Nanobody substitutions against a Picosynechococcus acetyltransferase

The target is an acetyltransferase from an unclassified Picosynechococcus, possibly one domain of it: MSQDNTPASAEDLAAAIEELTQYRERLVTEMTDTAKKAKVKKSKMMGVLQPELEKIDNALEALKTQHASSAN

The starting nanobody, numbered sequentially along its chain, is: QVQLVESGGGSAQPGGSLRLSCAVSGSLDGLLGVGWFRQAPGKQRELVARISYALGRTNYADSVKGRFTISRDNGWNTVYLQSNSLKPEDSAVYYCNVMLYVPSRGEVFDYWGQGTQVTVSS

Backbone model:
């Protein structure tokens, strides 16, 4: 445990997956609501969000793969 | 690469307080959360408190709820644990923790500091 880094534990990975999943849902919901209030097409606002969603989805894929490998 | 340095440990009387600090340096790209863990002799390391980066959600071990508070500065370069109403059973080495997703590695890592000793006399 005294090393500078270690692979994340299964418990930490599960918590991060739950956290990022909820954050992703919040981003989409909040952007949808913002587009409605600002009279901007939802598809345009989602396009603005897409680079961030891609980053989140890549991290989620890595987290889920790593978690599955650690669930011995 | 992230480096963590804990400070603020020491001795306290029962009912006393200590404020632990963790200096975080290096890139925080991919930051998922920060936390404090502790390990007493002969016991497994246990979570004390964590705060998530994305949602800012805090979680505490049942044994410290209402007594300990995790916080951080705006830049996430310093993480704190305010430890109030200390008990002898809080005696342990306390470790700062940072969890990062490293895109170039495609992996998530826990980073740990060296630990700081907290001793509460009986």
């Amino acid at each position: 445990m005294s090393q500078d880094n270690t692979p994340a534990s299964a418990e930490d990975l599960a918590a991060a997956i739950e956290e990022l999943t909820q954050y992703r849902e919040r981003l989409v919901t909040e952007m949808t609501d913002t587009a409605k209030k600002a009279k901007v097409k939802k598809s345009k606002m989602m396009g603005v969000l897409q680079p961030e969603l891609e980053k989140i989805d890549n991290a989620l894929e890595a987290l889920k793969t790593q978690h599955a490998s650690s669930a011995n | 690469q992230v480096q963590l340095v804990e400070s603020g440990g020491g001795s306290a009387q029962p009912g006393g307080s200590l404020r632990l600090s963790c200096a975080v340096s290096g890139s925080l790209d991919g930051l998922l959360g920060v936390g404090w863990f502790r390990q007493a002799p002969g016991k497994q390391r246990e979570l004390v408190a964590r705060i998530s980066y994305a949602l800012g959600r805090t979680n505490y071990a049942d044994s410290v709820k209402g007594r300990f508070t995790i916080s951080r500065d705006n830049g996430w370069n310093t993480v704190y644990l305010q430890s109030n109403s200390l008990k002898p059973e809080d005696s342990a080495v306390y470790y700062c923790n940072v969890m990062l997703y490293v895109p170039s590695r495609g992996e998530v890592f826990d980073y740990w500091g060296q630990g700081t000793q907290v001793t509460v006399s009986s």

All structures and binding effects described here are computed predictions, not measurements.

The R57F+Y101L variant is predicted to bind the target less well than the starting design, which remains the reference. In the reference, CDR2 Arg57 hydrogen-bonds to target Gln22, and CDR3 Tyr101 rests on target Ala59 and Ala62. Phenylalanine cannot make that bond and leucine offers a smaller surface, but the candidate has no reliable pose to show which loss matters.

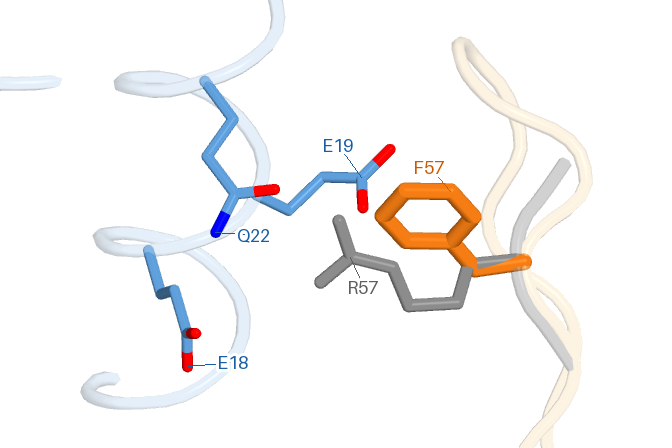
R57F laid onto the reference pose near target Glu18, Glu19 and Gln22, with the old side chain gray, the new one orange and target residues blue. Here and below, any dashes link polar atoms that lie close in one sampled model; only those that persist from model to model count as bonds in the text.

For the A54L+L55N+Y101E+Y111Q variant, modelled binding deteriorates, and no dependable pose emerges. In the reference, CDR2 Ala54 and Leu55 both contact target Tyr23, while CDR3 Tyr111 lies against target Asn5. Putting polar side chains in place of Leu55, Tyr101 and Tyr111 plausibly weakens packing in both loops at once.

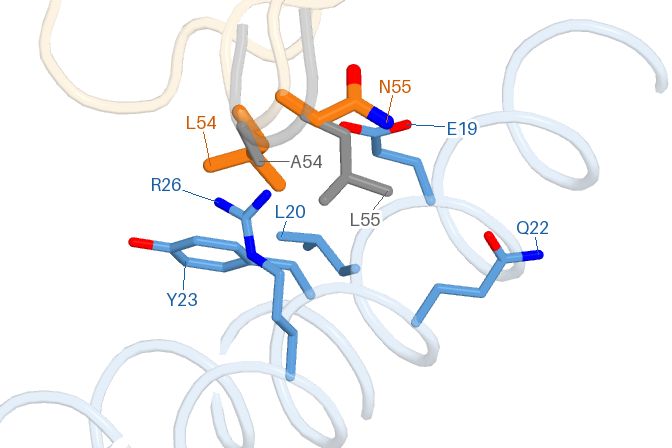
A54L+L55N laid onto the reference pose near target Glu19, Gln22 and Tyr23.

Here is what S52T+E107F does to this binder: it raises predicted affinity, and the candidate becomes the reference. CDR2 Thr52 keeps the serine's hydrogen bond and packing with target Glu19. In CDR3, Glu107 only grazed target Gln66, whereas Phe107 lies against both Gln66 and Pro7. Rings stack well on proline, so the phenylalanine is the likelier contributor. Binder Met99 and Trp112 also gain packing on target Leu13 and Asp4, respectively.

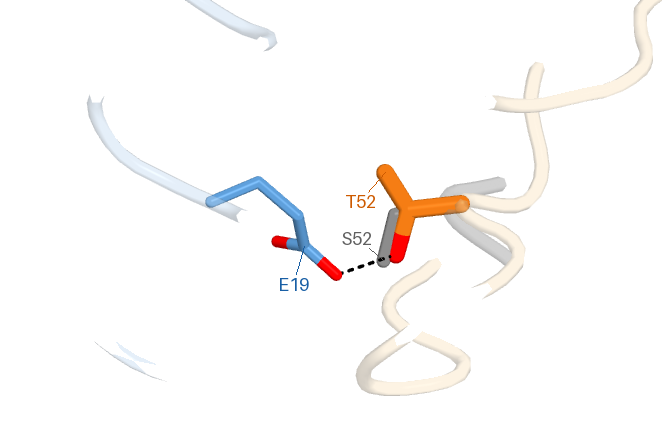
S52T beside target Glu19.

Relative to the reference, A54L+G56H seems to favor complex formation in the model, and both CDR2 substitutions are carried forward. Ala54 touched only target Tyr23; Leu54 extends to Glu19 and Leu20 and forms a backbone hydrogen bond with Glu19. His56, like the glycine, hardly meets the target, so fuller coverage of the helix by leucine is the more visible explanation. Binder Leu55 also reaches target Gln22 and Tyr101 reaches target Leu63, although Met99 leaves target Leu13.

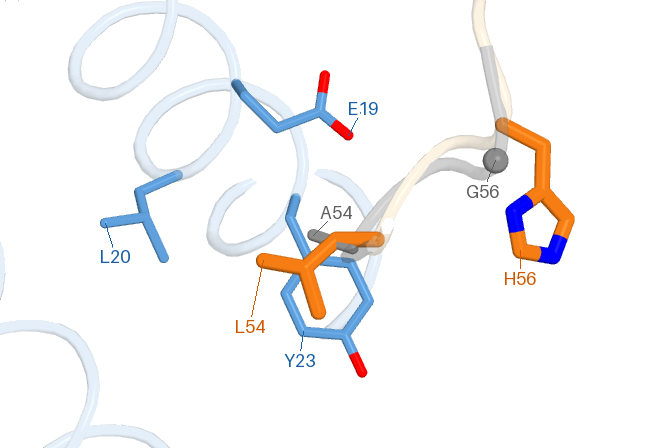
A54L+G56H with target Glu19, Leu20 and Tyr23.

Predicted affinity for F109W+D110S is a decline from the reference. CDR3 Asp110 paired backbone to backbone with target Thr6 and lay against Ala8, despite sitting near the like-charged target Asp12. Now Trp109, replacing a loosely placed phenylalanine, takes over the Thr6 pairing and bonds to Asp12, while Ser110 bonds to target Asn5. The loop appears to slip along the target's N-terminal strand, and binder Met99 loses target Ala16.

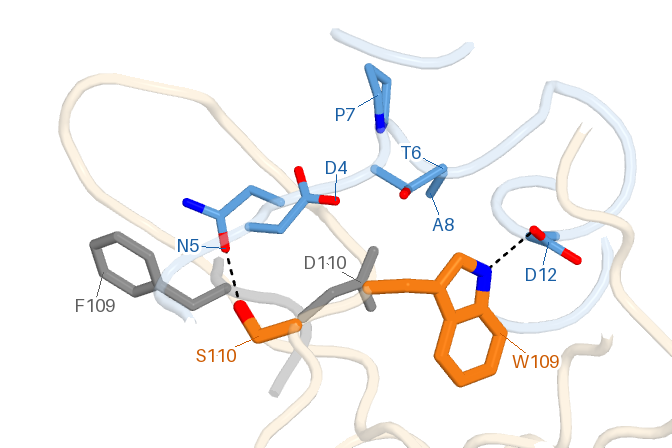
F109W+D110S near target Asn5, Thr6 and Asp12, with the old binder laid onto the new pose.

The F107N+V108N+F109Y+D110K variant probably binds much worse, according to the model, which settles on no pose. These substitutions rewrite the CDR3 stretch running along the target's N-terminal segment. In the reference, Val108 pairs with the backbone of target Ala8 and sits against Leu13 and Leu63, a nonpolar site that should suit asparagine poorly. The Phe107 ring goes too, and any attraction between Lys110 and target Asp12 does not rescue the set.

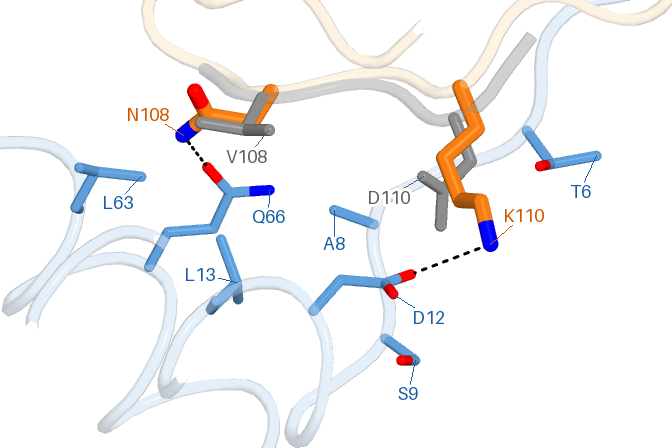
V108N+D110K near target Ala8, Asp12, Leu13 and Leu63.

For the T52N+L55Y+F109W+D110Y variant, predicted binding falls sharply. Binder Thr52 and Leu55 normally hold target Glu19, and Asp110 pairs with target Thr6. Larger rings at 55, 109 and 110 may crowd both regions, but without a trustworthy pose the cause stays open.

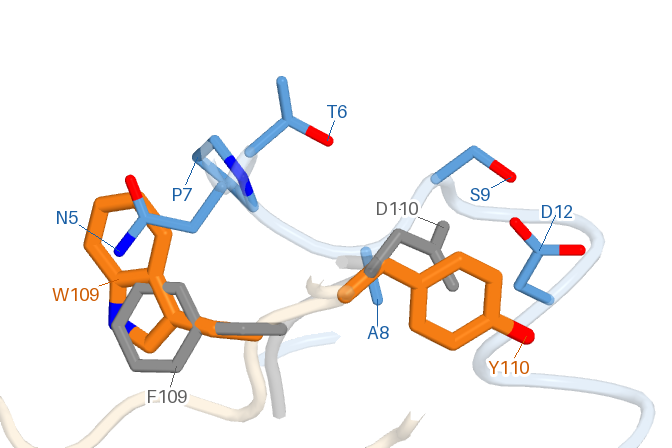
F109W+D110Y near target Thr6, Pro7 and Asp12.

Y53A+R105E+G106T+F109W raises the binder's predicted affinity and supplies the new reference. With Asp110 retained, Trp109 spreads over target Asn5, Thr6 and Pro7, which the smaller phenylalanine only brushed. Its earlier setbacks may therefore reflect the accompanying substitutions. CDR3 Thr106 adds packing on target Ala62, and binder Val2 gains a backbone hydrogen bond to target Gln3. Binder positions 53 and 105 make little or no contact before or after.

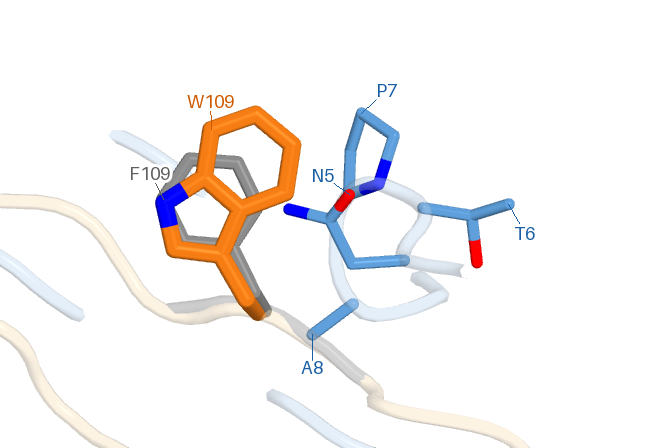
F109W beside target Asn5, Thr6, Pro7 and Ala8.

Relative to the reference, T52L+L54R+V108I is expected to favor the complex, and all three substitutions are kept. Ile108 preserves valine's backbone bonds and nonpolar contacts, and adds packing on target Ala62 and Gln66, suggesting a fuller fit. Leu52 trades the hydrogen bond to target Glu19 for packing that extends to Ala15. Arg54 keeps its backbone bond to Glu19 but packs only against target Tyr23. Binder His56 gains a backbone bond to Glu19, while the new Val2 and Thr106 contacts disappear.

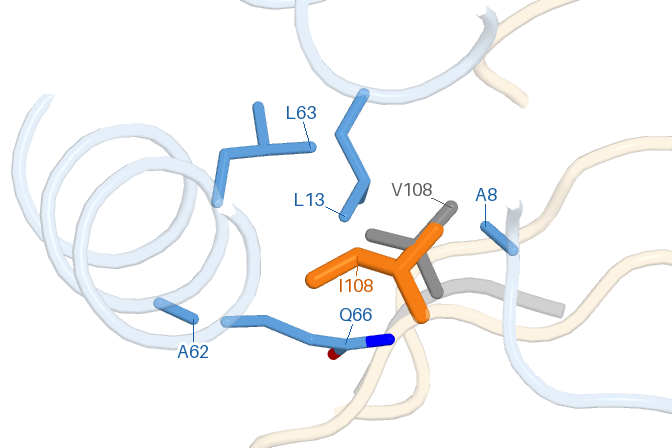
V108I among target Ala8, Leu13, Ala62, Leu63 and Gln66.

The affinity forecast for L52T+I108V+D110S is a decline from the reference. Thr52 recovers its hydrogen bond to target Glu19 but gives up Ala15, and Val108 no longer reaches target Ala62. Ser110 keeps the backbone pairing with target Thr6 yet loses Ala8. Binder His56 and Met99 also shed contacts. Reduced packing seems to outweigh any relief from removing the negative charge near target Asp12.

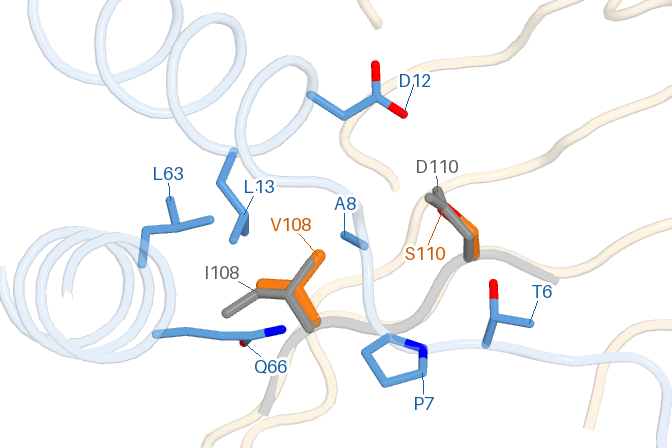
I108V+D110S near target Thr6, Ala8, Leu13 and Leu63.

The L52A+F107N+D110T variant is predicted to bind the target far less well. Ala52 is too short to reach target Ala15, and Asn107 exchanges packing on target Pro7 and Gln66 for a hydrogen bond to Gln66. Thr110 adds hydrogen bonds to target Thr6, and binder Arg57 forms a salt bridge with target Glu18. Such polar links must compete with water, which may be why they fail to make up for the lost nonpolar contact.

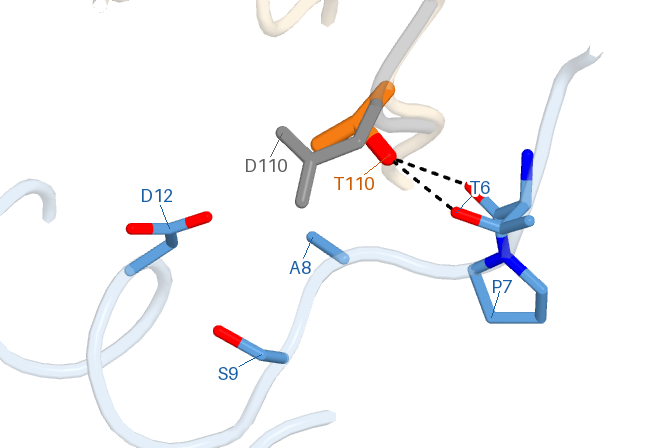
D110T beside target Thr6, Ala8 and Asp12.

For the L52T+F107A variant, computed binding weakens. Ala107 loses target Pro7 and scarcely reaches Gln66, and Thr52 again lacks target Ala15. Binder Leu55 withdraws from target Gln22 and Arg26, and His56 loses its bond to target Glu19. With Asp110 untouched, the result points to the value of Leu52, Phe107 or both.

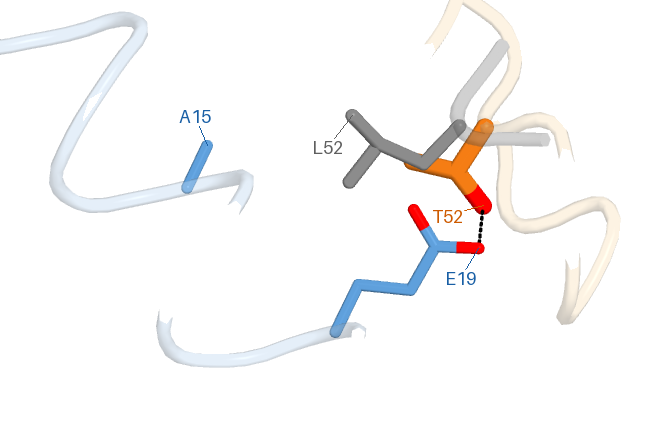
L52T beside target Ala15 and Glu19.

A53P+I108M+Y111W leaves predicted affinity about unchanged, so the reference stands. Met108 keeps the backbone bonds and the contacts with target Ala8, Leu13 and Leu63, but leans toward Asp12 and Ala16 instead of Ala62 and Gln66. Trp111 adds target Asp4 to Asn5, and Pro53 stays peripheral, while binder Leu52 and His56 each give up contact. Gains and losses may cancel, and the site around binder position 108 appears to accept different aliphatic shapes.

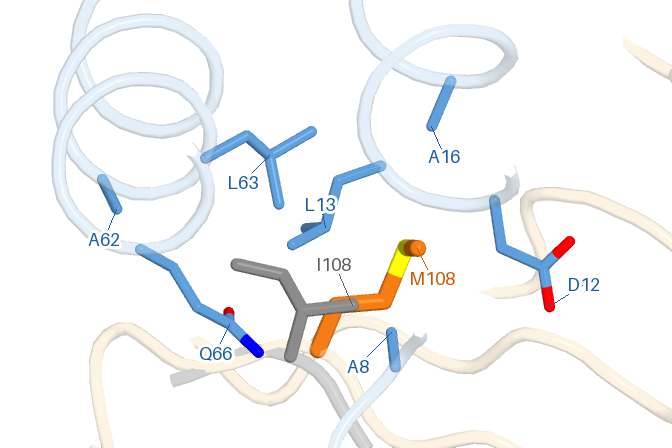
I108M among target Asp12, Leu13, Ala16 and Leu63.

In the model, L32F+Y101W+F107Q+D110T seems to disfavor complex formation relative to the reference. CDR1 Phe32 contacts target Ala16, Ala59 and Leu63, where leucine made only glancing contact, and Trp101 extends to target Asn58. However, Gln107 loses target Gln66, Thr110 loses target Ala8, and binder Met99 leaves target Ala16. Added aromatic bulk apparently does not offset the thinner contact along CDR3.

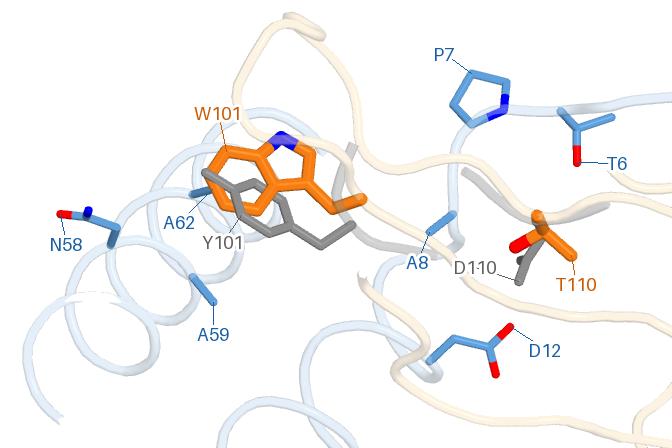
Y101W+D110T with target Thr6, Ala8, Asn58, Ala59 and Ala62.

Predicted affinity for L52T+I108V+W109P+D110N shows a steep decline from the reference. Of the target residues that Trp109 covered, Pro109 retains only Asn5, and proline's constrained backbone is ill suited to a strand. Val108 loses packing on target Ala8, Leu13 and Ala62, binder Phe107 leaves target Gln66, and Thr52 gives up target Ala15. Asn110 turns the charge conflict with target Asp12 into a hydrogen bond, but the surrounding loop appears to loosen.

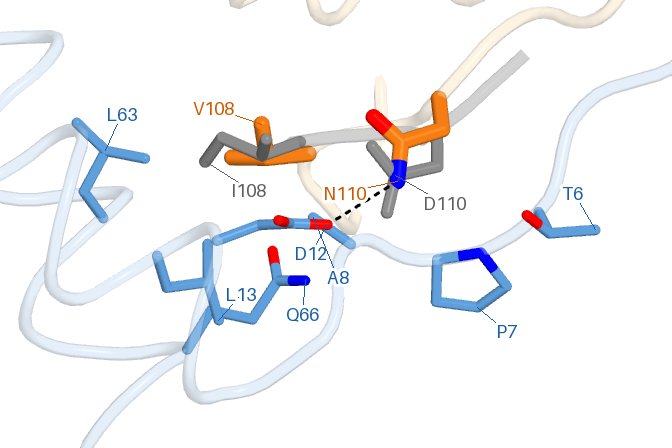
I108V+D110N near target Ala8, Asp12, Leu13 and Leu63.

The L32Y+R54S+Y111I variant is expected to bind much worse and yields no convincing pose. Serine would shorten the binder's reach toward target Tyr23, and isoleucine removes the ring lying on target Asn5. Tyr32 would bring a bulky polar group near target Ala16, Leu20 and Leu63. Any of these could contribute.

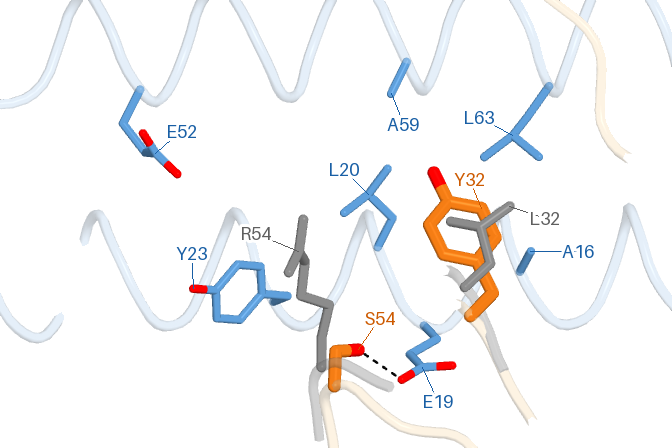
L32Y+R54S near target Ala16, Glu19, Leu20, Tyr23 and Leu63.

For the R57Q+Y101N+D110E variant, predicted binding persists roughly unchanged, and the reference is retained. Gln57 preserves the hydrogen bond to target Gln22, suggesting that this bond needs no positive charge. Asn101 largely gives up target Ala59 and Ala62. Glu110 keeps the Thr6 pairing and Ala8 contact, adding packing on target Asp12 and a bond to the target Ser9 backbone. Either these gains compensate, or the Tyr101 ring matters only modestly.

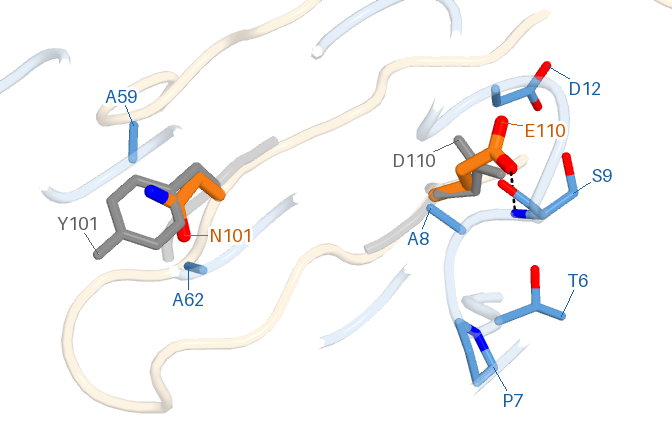
Y101N+D110E with target Ser9, Asp12, Ala59 and Ala62.

Here is what L55F+M99I+Y101E+Y111M does: it greatly lowers predicted affinity. The pose shifts, with Phe55 abandoning target Glu19, Gln22 and Arg26 for a site between the helices that includes target Leu20, Lys55 and Ile56. Ile99 barely reaches target Asp12 and Ala16, which methionine covered, and Glu101 loses its packing. Met111 adds target Asp4, and binder Arg45 forms a salt bridge with target Glu11, but Leu52 and Arg54 lose contacts. The displaced arrangement seems a poorer fit.

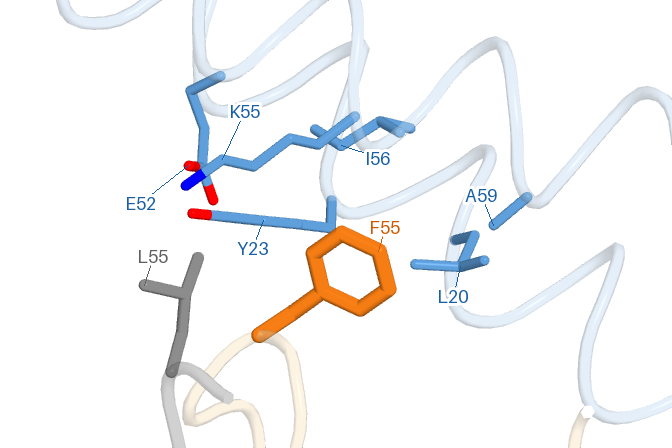
L55F near target Leu20, Tyr23, Lys55 and Ile56, with the old binder laid onto the new pose.

Relative to the reference, L32G+M99R is predicted to strongly disfavor complex formation, with no reliable pose. Binder Met99 lies over target Ala8, Asp12 and Ala16. Arginine might pair with the aspartate but would put a charge against the alanines, while glycine at 32 could leave a gap or loosen CDR1. The two effects cannot be separated.

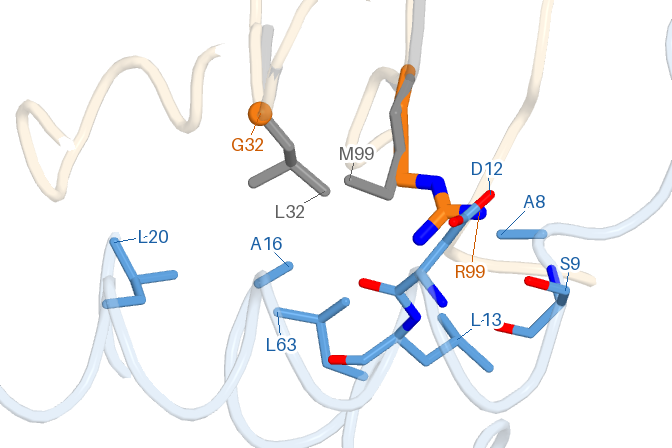
L32G+M99R laid onto the reference pose near target Ala8, Asp12, Ala16 and Leu20.

The best design overall is the T52L+L54R+V108I candidate, which differs from the start by S52L+Y53A+A54R+G56H+R105E+G106T+E107F+V108I+F109W. It has a confidently modelled interface and is predicted to bind far better than the start. Its sequence is: QVQLVESGGGSAQPGGSLRLSCAVSGSLDGLLGVGWFRQAPGKQRELVARILARLHRTNYADSVKGRFTISRDNGWNTVYLQSNSLKPEDSAVYYCNVMLYVPSETFIWDYWGQGTQVTVSS

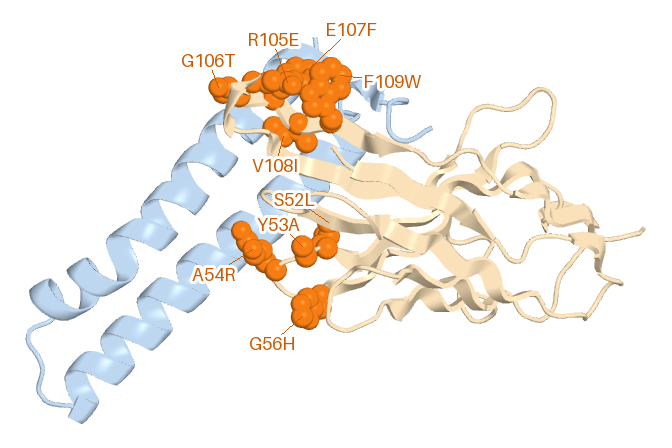
The final complex, with the target pale blue, the binder pale orange and side chains that differ from the start as orange spheres.

The predictions favor a binder that pairs its backbone with the target's N-terminal segment and covers the neighboring helices with nonpolar side chains. Binder positions 108, 110 and 112 pair with target Ala8, Thr6 and Asp4, respectively. Along that stretch, the preferred pattern is Phe107 on target Pro7 and Gln66, isoleucine or perhaps methionine at 108 against target Leu13 and Leu63, and Trp109 over target Asn5 to Pro7. Position 110 fares best with aspartate or glutamate, despite the nearby target Asp12.

On the target's first helix, the models favor binder Leu52 against Ala15 and Glu19, Leu55 against Glu19 through Arg26, and Met99 over Asp12 and Ala16. Backbone bonds from binder positions 54 to 56 hold target Glu19, and a hydrogen-bonding side chain at 57 meets target Gln22. Binder Arg50, never varied, forms a salt bridge with target Asp12.

The predictions argue against small or polar residues at 107, asparagine at 108, proline at 109, and replacing Leu32, Leu55 or Met99. They also give no support to trading packing for extra hydrogen bonds. Because every candidate combines substitutions, these preferences are inferred from combinations, and none is established for a single position.